# Side-chain replacements in a nanobody against an ASCH domain protein

The target is an ASCH domain-containing protein from Candidatus Aenigmatarchaeota archaeon.

Target sequence: MRRLFLKQKYLNYILEGKKTLEGRVGYDNIRRFKIGDYVYLNGKYKAQIVGIRKYSTFAEALSEENYKLLIPDANSIKEAIEVYNNLYPLWKQKNFGVYIFEIKYPV

Starting nanobody, numbered sequentially along the chain: QVQLVESGGGLAKPGGSLRLSCVATGTISRINFMGWYRQAPGKDRELVAEITSSGDIIYADSVKGRFTISRDDAKNAVYLQMSDLKSEDTAVYYCNIQELEEGDIHYDFIEYWGQGTRVTVSS

In silico complex, binder last:
Amino acid sequence: MRRLFLKQKYLNYILEGKKTLEGRVGYDNIRRFKIGDYVYLNGKYKAQIVGIRKYSTFAEALSEENYKLLIPDANSIKEAIEVYNNLYPLWKQKNFGVYIFEIKYPV
Amino acid sequence: QVQLVESGGGLAKPGGSLRLSCVATGTISRINFMGWYRQAPGKDRELVAEITSSGDIIYADSVKGRFTISRDDAKNAVYLQMSDLKSEDTAVYYCNIQELEEGDIHYDFIEYWGQGTRVTVSS
């Protein structure tokens, strides 16, 4: 059973249909996802991976993706990039790669 | 970058003792669990012992009563005291640490593995 864990606010955005993208660096468990895989959000809500896009950095990713679908409460693309850079220093992004998952919920 | 440094392996006679150590270098925000696995020649890697952040412990049946796992959170270290060693304990022993990384929007679980330390038990 594949799982992704989110802070409650951002889980709620997915459940409400406001957030359809999830951004991660490519740790081993993240790299194993395939398009079509089911995932249990916070171990409870069944969703489906319907797209996977890879980038070198979150700055690059957010120049191509709609940042509101990743972080609906961010007020600018710069703010969204900073959220990810605070979690993942650039060396992690470059070393592991940046993965943008497109998530379908409900399924 | 986090690296796990294992030590304490070596040659022992049956009935002997060894103490394995594993220390994480670098920054780990929160350890979810720490453990020891082993792989004997021609066999799959198997769990030996695991200890969670709450102190819950699991041992493989084959080592219960002979091995003791412990952790030192101040040093990001995990230890395996091996007593009453048997020839079937011969294997490469791997340290495993799972980190919980908490961000503003989500959580990540990160697995770290050591390079392995060899334990040989022979008469």
């Amino acid at each position: 059973m594949r799982r992704l864990f989110l802070k409650q606010k951002y889980l709620n955005y997915i459940l409400e249909g406001k957030k359809t993208l999830e951004g991660r660096v490519g740790y081993d468990n993240i790299r194993r996802f395939k398009i079509g895989d089911y995932v249990y959000l916070n171990g409870k809500y069944k969703a489906q991976i319907v797209g996977i896009r890879k980038y070198s950095t979150f700055a690059e990713a957010l120049s191509e993706e709609n940042y509101k679908l990743l972080i609906p409460d961010a007020n600018s693309i710069k703010e969204a990039i900073e959220v990810y850079n605070n979690l993942y220093p650039l060396w992690k992004q470059k070393n592991f790669g940046v993965y943008i998952f497109e998530i379908k919920y409900p399924v | 970058q986090v690296q796990l440094v294992e030590s304490g392996g070596g040659l022992a006679k049956p009935g002997g003792s060894l103490r394995l150590s594993c220390v994480a270098t670098g920054t780990i925000s929160r350890i979810n669990f720490m453990g020891w696995y082993r792989q004997a020649p021609g066999k799959d890697r198997e769990l030996v012992a695991e200890i969670t952040s709450s102190g819950d412990i699991i041992y493989a049946d084959s080592v219960k009563g002979r091995f003791t796992i412990s952790r030192d959170d101040a040093k990001n270290a995990v230890y395996l005291q091996m007593s009453d060693l048997k020839s079937e304990d011969t294997a490469v022993y791997y340290c495993n640490i799972q980190e919980l990384e908490e961000g503003d929007i989500h959580y990540d679980f990160i697995e770290y593995w050591g390079q392995g330390t060899r334990v040989t038990v022979s008469s």

All structures and binding effects described here were predicted by computation, not measured in a laboratory.

## Round 1: G103R and Y107W

Both replacements fell in the binder's CDR3. G103 had made a backbone hydrogen bond to target K7, while Y107 lay against target F5, L6 and K7 and formed backbone hydrogen bonds with F5 and R24.

Compared with the starting design, the pair was predicted to strongly disfavor complex formation. No reliable pose emerged. Either larger side chain may have crowded this closely fitted loop.

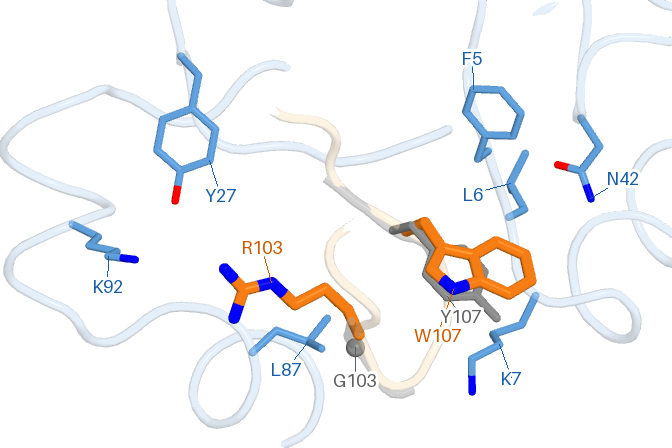
Binder replacements Y107W and G103R near target F5, L6, K7 and L87, with old side chains gray, new ones orange and target residues blue. Here and below, any dashes link polar atoms that lie close in one sampled model; the discussion ignores those that don't recur across predictions.

## Round 2: I105L and F109L

Binder I105 had sat among target Y10, I71, V83 and Y84, sharing a backbone hydrogen bond with K7. Binder F109 had rested on target F5.

For predicted binding, the pair was beneficial, and this became the best design so far. L105 kept the isoleucine's contacts and added target L87, while L109 lay against target N29. Binder F33 and L100 now met target F5, and binder E50 formed a salt bridge with target R3, though binder E101 lost its hydrogen bond to target Y27. Leucine may have suited the hydrophobic pocket better, but neither replacement was tested alone.

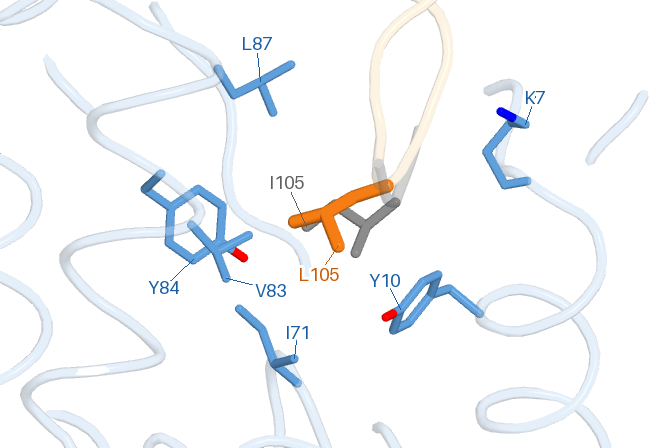
Binder I105L among target K7, Y10, I71, V83, Y84 and L87.

## Round 3: T52S and L100M

T52, in the binder's CDR2, had made no lasting contact with the target. L100, in CDR3, had leaned on target F5.

The predicted effect on binding, judged against the best design so far, was about neutral, and the pair was not kept. S52 stayed clear of the target, M100 held on to F5, and binder L109 also reached that ring. Exchanging one flexible hydrophobic side chain for another apparently changed little.

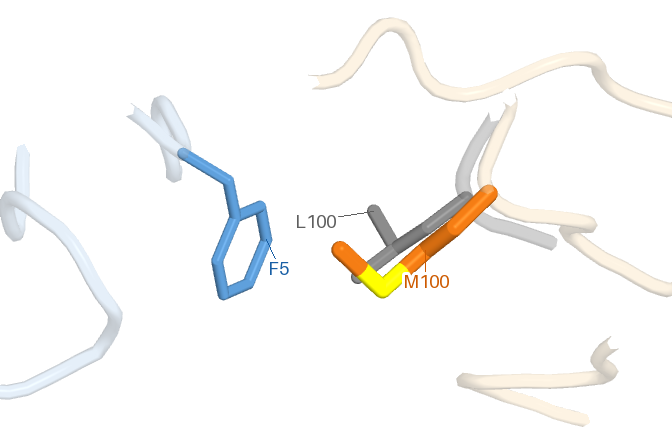
Binder L100M beside target F5.

## Round 4: L109Y, I110S and E111G

Along the binder's CDR3, L109 had touched target N29, I110 had lain against target Y27, and E111 had formed a salt bridge with target R32.

The binder bearing these replacements was predicted to stick far worse than the best design so far. It could not be placed with confidence. Removing both a hydrophobic side chain and a charged one plausibly unmoored this stretch, although the tyrosine may also have contributed.

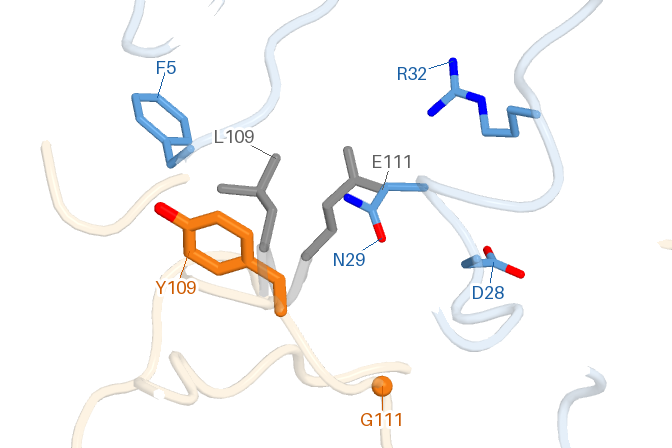
Binder L109Y and E111G near target F5, D28, N29 and R32.

## Round 5: L100I and D104N

Binder L100 had contacted target F5, whereas binder D104 had only brushed target K7, Y10 and L87.

Grafting the pair onto the best design so far loosened its predicted grip. N104 remained peripheral, but I100 made no stable contact. Binder F33 also left target F5, and the salt bridge from binder E50 to target R3 disappeared, though binder E101 regained its bond to target Y27. Isoleucine branches nearer the backbone than leucine, which may have unsettled the cluster around F5.

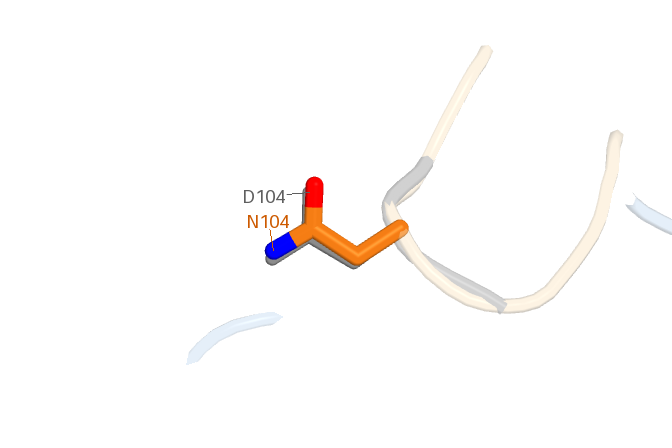
Binder D104N, with no target residue close enough to be drawn.

## Round 6: L109M and I110N

Binder L109 had rested against target N29, and binder I110 against target Y27.

In the model, these replacements strongly disfavored complex formation. M109 only grazed N29, N110 had no persistent partner, and binder E111 lost its salt bridge with target R32. A polar amide was probably a poor substitute for isoleucine against the aromatic ring, though the methionine's share is unknown.

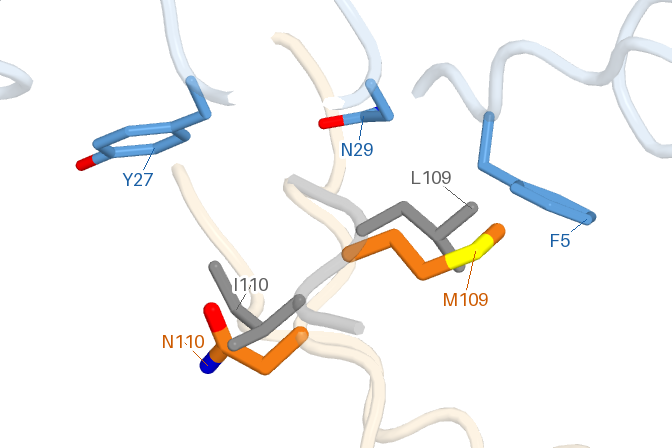
Binder L109M and I110N near target F5, Y27 and N29.

## Round 7: N32E, G103H and D104P

N32, in the binder's CDR1, had lacked a steady partner. Binder G103 had hydrogen-bonded to target K7 through the backbone, and binder D104 had skimmed target K7, Y10 and L87.

For predicted binding, the trio was beneficial and was carried forward in the new best design so far. H103 and P104 both settled against target L87, while E32 lightly touched target F5. Binder L109 gained contact with F5 too. Covering L87 and stiffening the loop with proline may have outweighed the costs: the bonds from position 103 to target K7 and from binder H106 to target E22 were lost, and binder E111 approached the like-charged target D28.

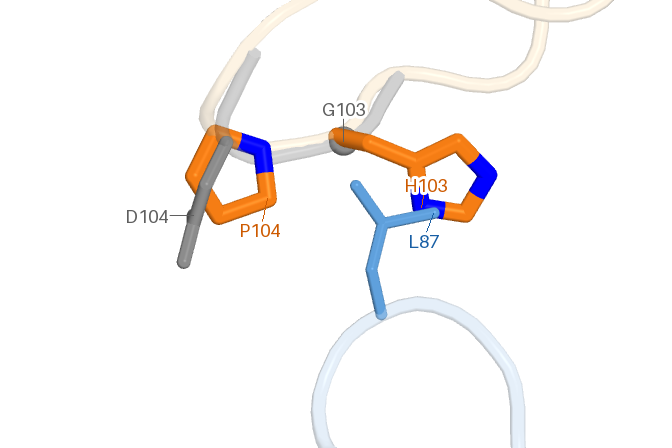
Binder D104P and G103H beside target L87.

## Round 8: L105A and L109P

Binder L105 had filled the pocket of target Y10, I71, V83, Y84 and L87, with its backbone bonded to K7. Binder L109 had touched target F5.

The predicted effect, judged against the best design so far, was a large reduction in binding. No dependable pose was found. Alanine would leave the pocket mostly empty, and proline could also have distorted the loop.

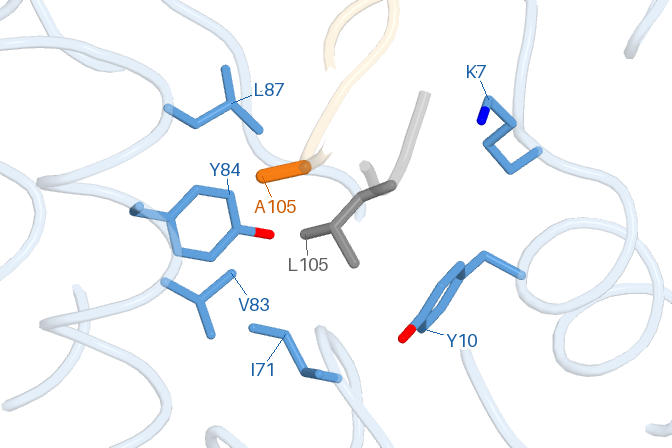
Binder L105A, laid onto the earlier design's pose, among target K7, Y10, I71, V83, Y84 and L87.

## Round 9: H106Q and E111T

Binder H106 had nestled against target L6, R24, L87 and Y88, hydrogen-bonding to Y88. Binder E111 had paired with target R32 while lying near D28.

The binder bearing both replacements was predicted to stick far worse than the best design so far. Q106 kept most of the histidine's partners and bonded to the backbone of target G23, but T111 merely brushed target D28 and N29. Binder P104 lost target L87, and binder L105 lost target Y84. The missing salt bridge and looser packing may explain the decline.

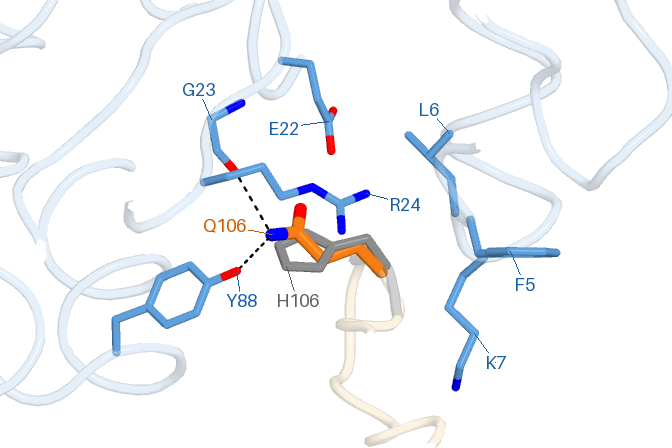
Binder H106Q near target F5, L6, K7, E22, G23, R24 and Y88.

## Round 10: L105A and L109V

Here the alanine replacing binder L105, occupant of the pocket around target Y10 and Y84, came with valine in place of binder L109, which had touched target F5.

Grafting these onto the best design so far greatly loosened its predicted grip, and no credible pose emerged. A similar result with valine or proline at 109 pointed toward the shared L105A, although position 109 changed both times.

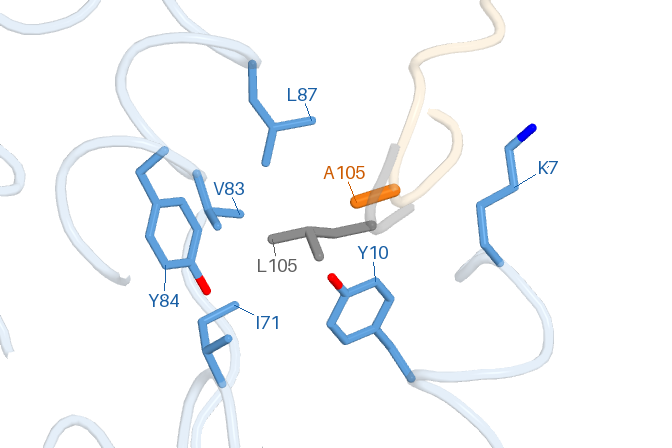
Binder L105A among target K7, Y10, I71, V83, Y84 and L87.

## Round 11: P104R and H106S

Binder P104 had rested on target L87. Binder H106 had contacted target L6, R24 and L87 and hydrogen-bonded to Y88.

The pair was predicted to disfavor complex formation relative to the best design so far. R104 reached target V83, and binder H103 gained a backbone hydrogen bond to target K7, but S106 made only glancing contacts. Losing proline's rigidity together with the bond to Y88 may have outweighed those gains.

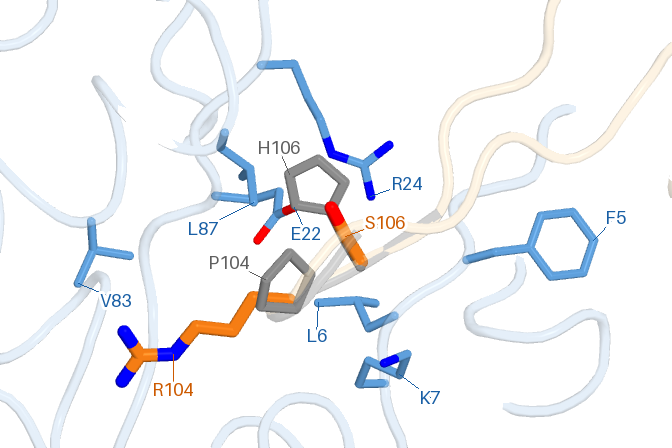
Binder H106S and P104R near target F5, L6, K7, E22, R24, V83 and L87.

## Round 12: Y107F and D108E

Binder Y107 had lain along target F5, L6 and K7, with backbone bonds to F5 and R24. Binder D108 had formed a salt bridge with target R24, touched Y27 and hydrogen-bonded to Y88.

For predicted binding, the pair was highly detrimental. F107 preserved the tyrosine's contacts, whereas E108 kept Y27 and Y88 but lost the salt bridge. Binder H106 also left target L6, and binder I110 left target Y27. Glutamate's extra length probably misplaced the charge, though a role for the missing tyrosine hydroxyl could not be excluded.

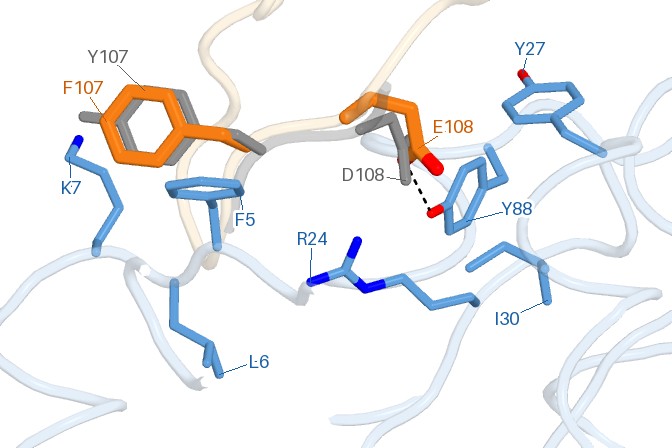
Binder Y107F and D108E near target F5, L6, K7, R24, Y27 and Y88.

## Round 13: H103S, Y107T and I110A

Binder H103 had covered target L87, binder Y107 had lined target F5 through K7, and binder I110 had met target Y27.

Judged against the best design so far, the computed effect was a large reduction in binding. The complex had no trustworthy pose. Each replacement shrank a contacting side chain, so the combined loss of packing was a plausible cause.

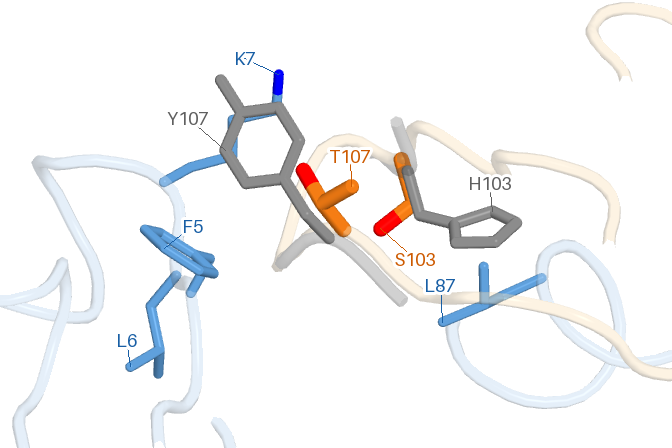
Binder Y107T and H103S near target F5, L6, K7 and L87.

## Round 14: T52S and L100M

The pair from round 3 was now applied to the design containing E32, H103 and P104. Binder T52 still had no regular partner, and binder L100 touched target F5.

This binder was predicted to stick better than the best design so far, and took its place. S52 remained off the target and M100 kept F5. Binder E111 gained a hydrogen bond to the backbone of target N29, while binder L105 lost target L87 and binder H106 lost target L6. These shifts did not clearly explain the gain, which may have depended on the altered loop.

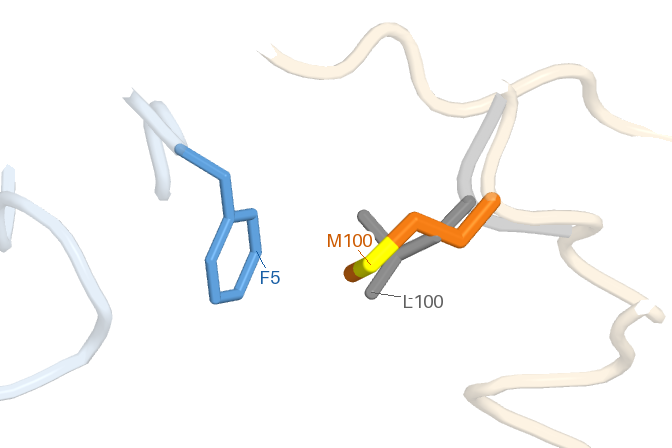
Binder L100M next to target F5.

## Round 15: F33W and D108Y

F33, in the binder's CDR1, had pressed against target R3 and F5. Binder D108 had paired with target R24 and contacted Y27 and Y88.

Grafting both onto the best design so far sharply loosened its predicted grip, leaving no convincing pose. Tyrosine could not supply the salt bridge, echoing round 12, and either larger ring may have caused crowding.

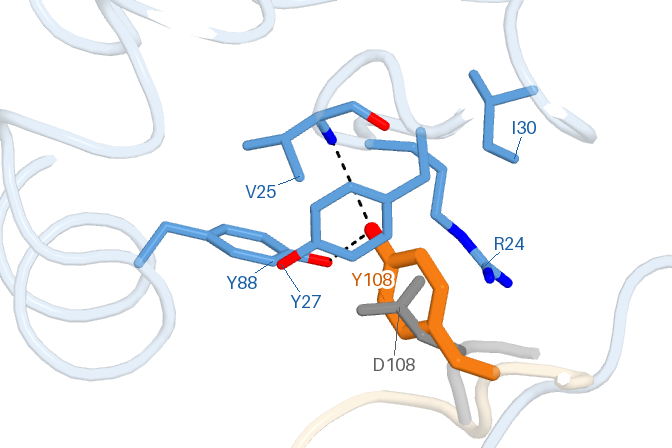
Binder D108Y near target R24, V25, Y27, I30 and Y88.

## Round 16: H103N and H106G

Binder H103 had rested on target L87. Binder H106 had touched target R24 and L87 and hydrogen-bonded to Y88.

The pair was predicted to leave complex formation roughly unaffected and was not kept. G106 made only faint contacts, but N103 bonded to target Y88 and made a backbone bond to K7. Binder E101 engaged target Y27 and K92, and binder E102 met target L87, while binder L105 and Y107 lost some packing. N103 may have compensated for the histidine removed at 106.

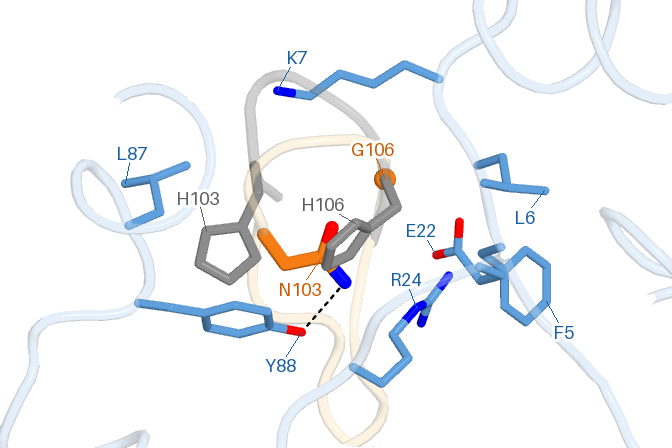
Binder H106G and H103N near target F5, L6, K7, E22, R24, L87 and Y88.

## The resulting design

The best design overall came from round 14 and carried N32E, T52S, L100M, G103H, D104P, I105L and F109L. It was predicted to bind far better than the start, with a confidently modelled interface.

Final sequence: QVQLVESGGGLAKPGGSLRLSCVATGTISRIEFMGWYRQAPGKDRELVAEISSSGDIIYADSVKGRFTISRDDAKNAVYLQMSDLKSEDTAVYYCNIQEMEEHPLHYDLIEYWGQGTRVTVSS

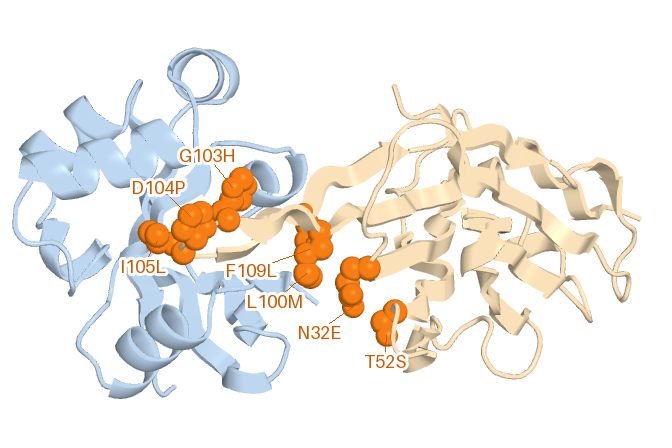
The whole final complex, with the target pale blue, the binder pale orange and side chains that differ from the start as orange spheres.

## What this target wants from a binder

The predictions favor an interface carried by CDR3, with binder positions 105 and 107 making backbone bonds to target K7 and F5. They favor leucine at 105 in the pocket of target Y10, I71, V83 and Y84, tyrosine at 107, and a short acidic side chain at 108 facing target R24.

Around that core, the favored binder surrounds target F5 with F33, L109 and methionine or leucine at 100, covers target L87 with H103 and P104, and sets I110 against target Y27. Binder E50, E102 and E111 complement target R3, K7 and R32, respectively. A hydrogen bond to target Y88 appears useful, whether from binder H106 or from N103 paired with G106.

The predictions argue against alanine at 105, isoleucine at 100, longer side chains at 108, small or polar ones at 110, and removing the charge at 111. Because replacements always came in groups, each of these preferences remains an inference.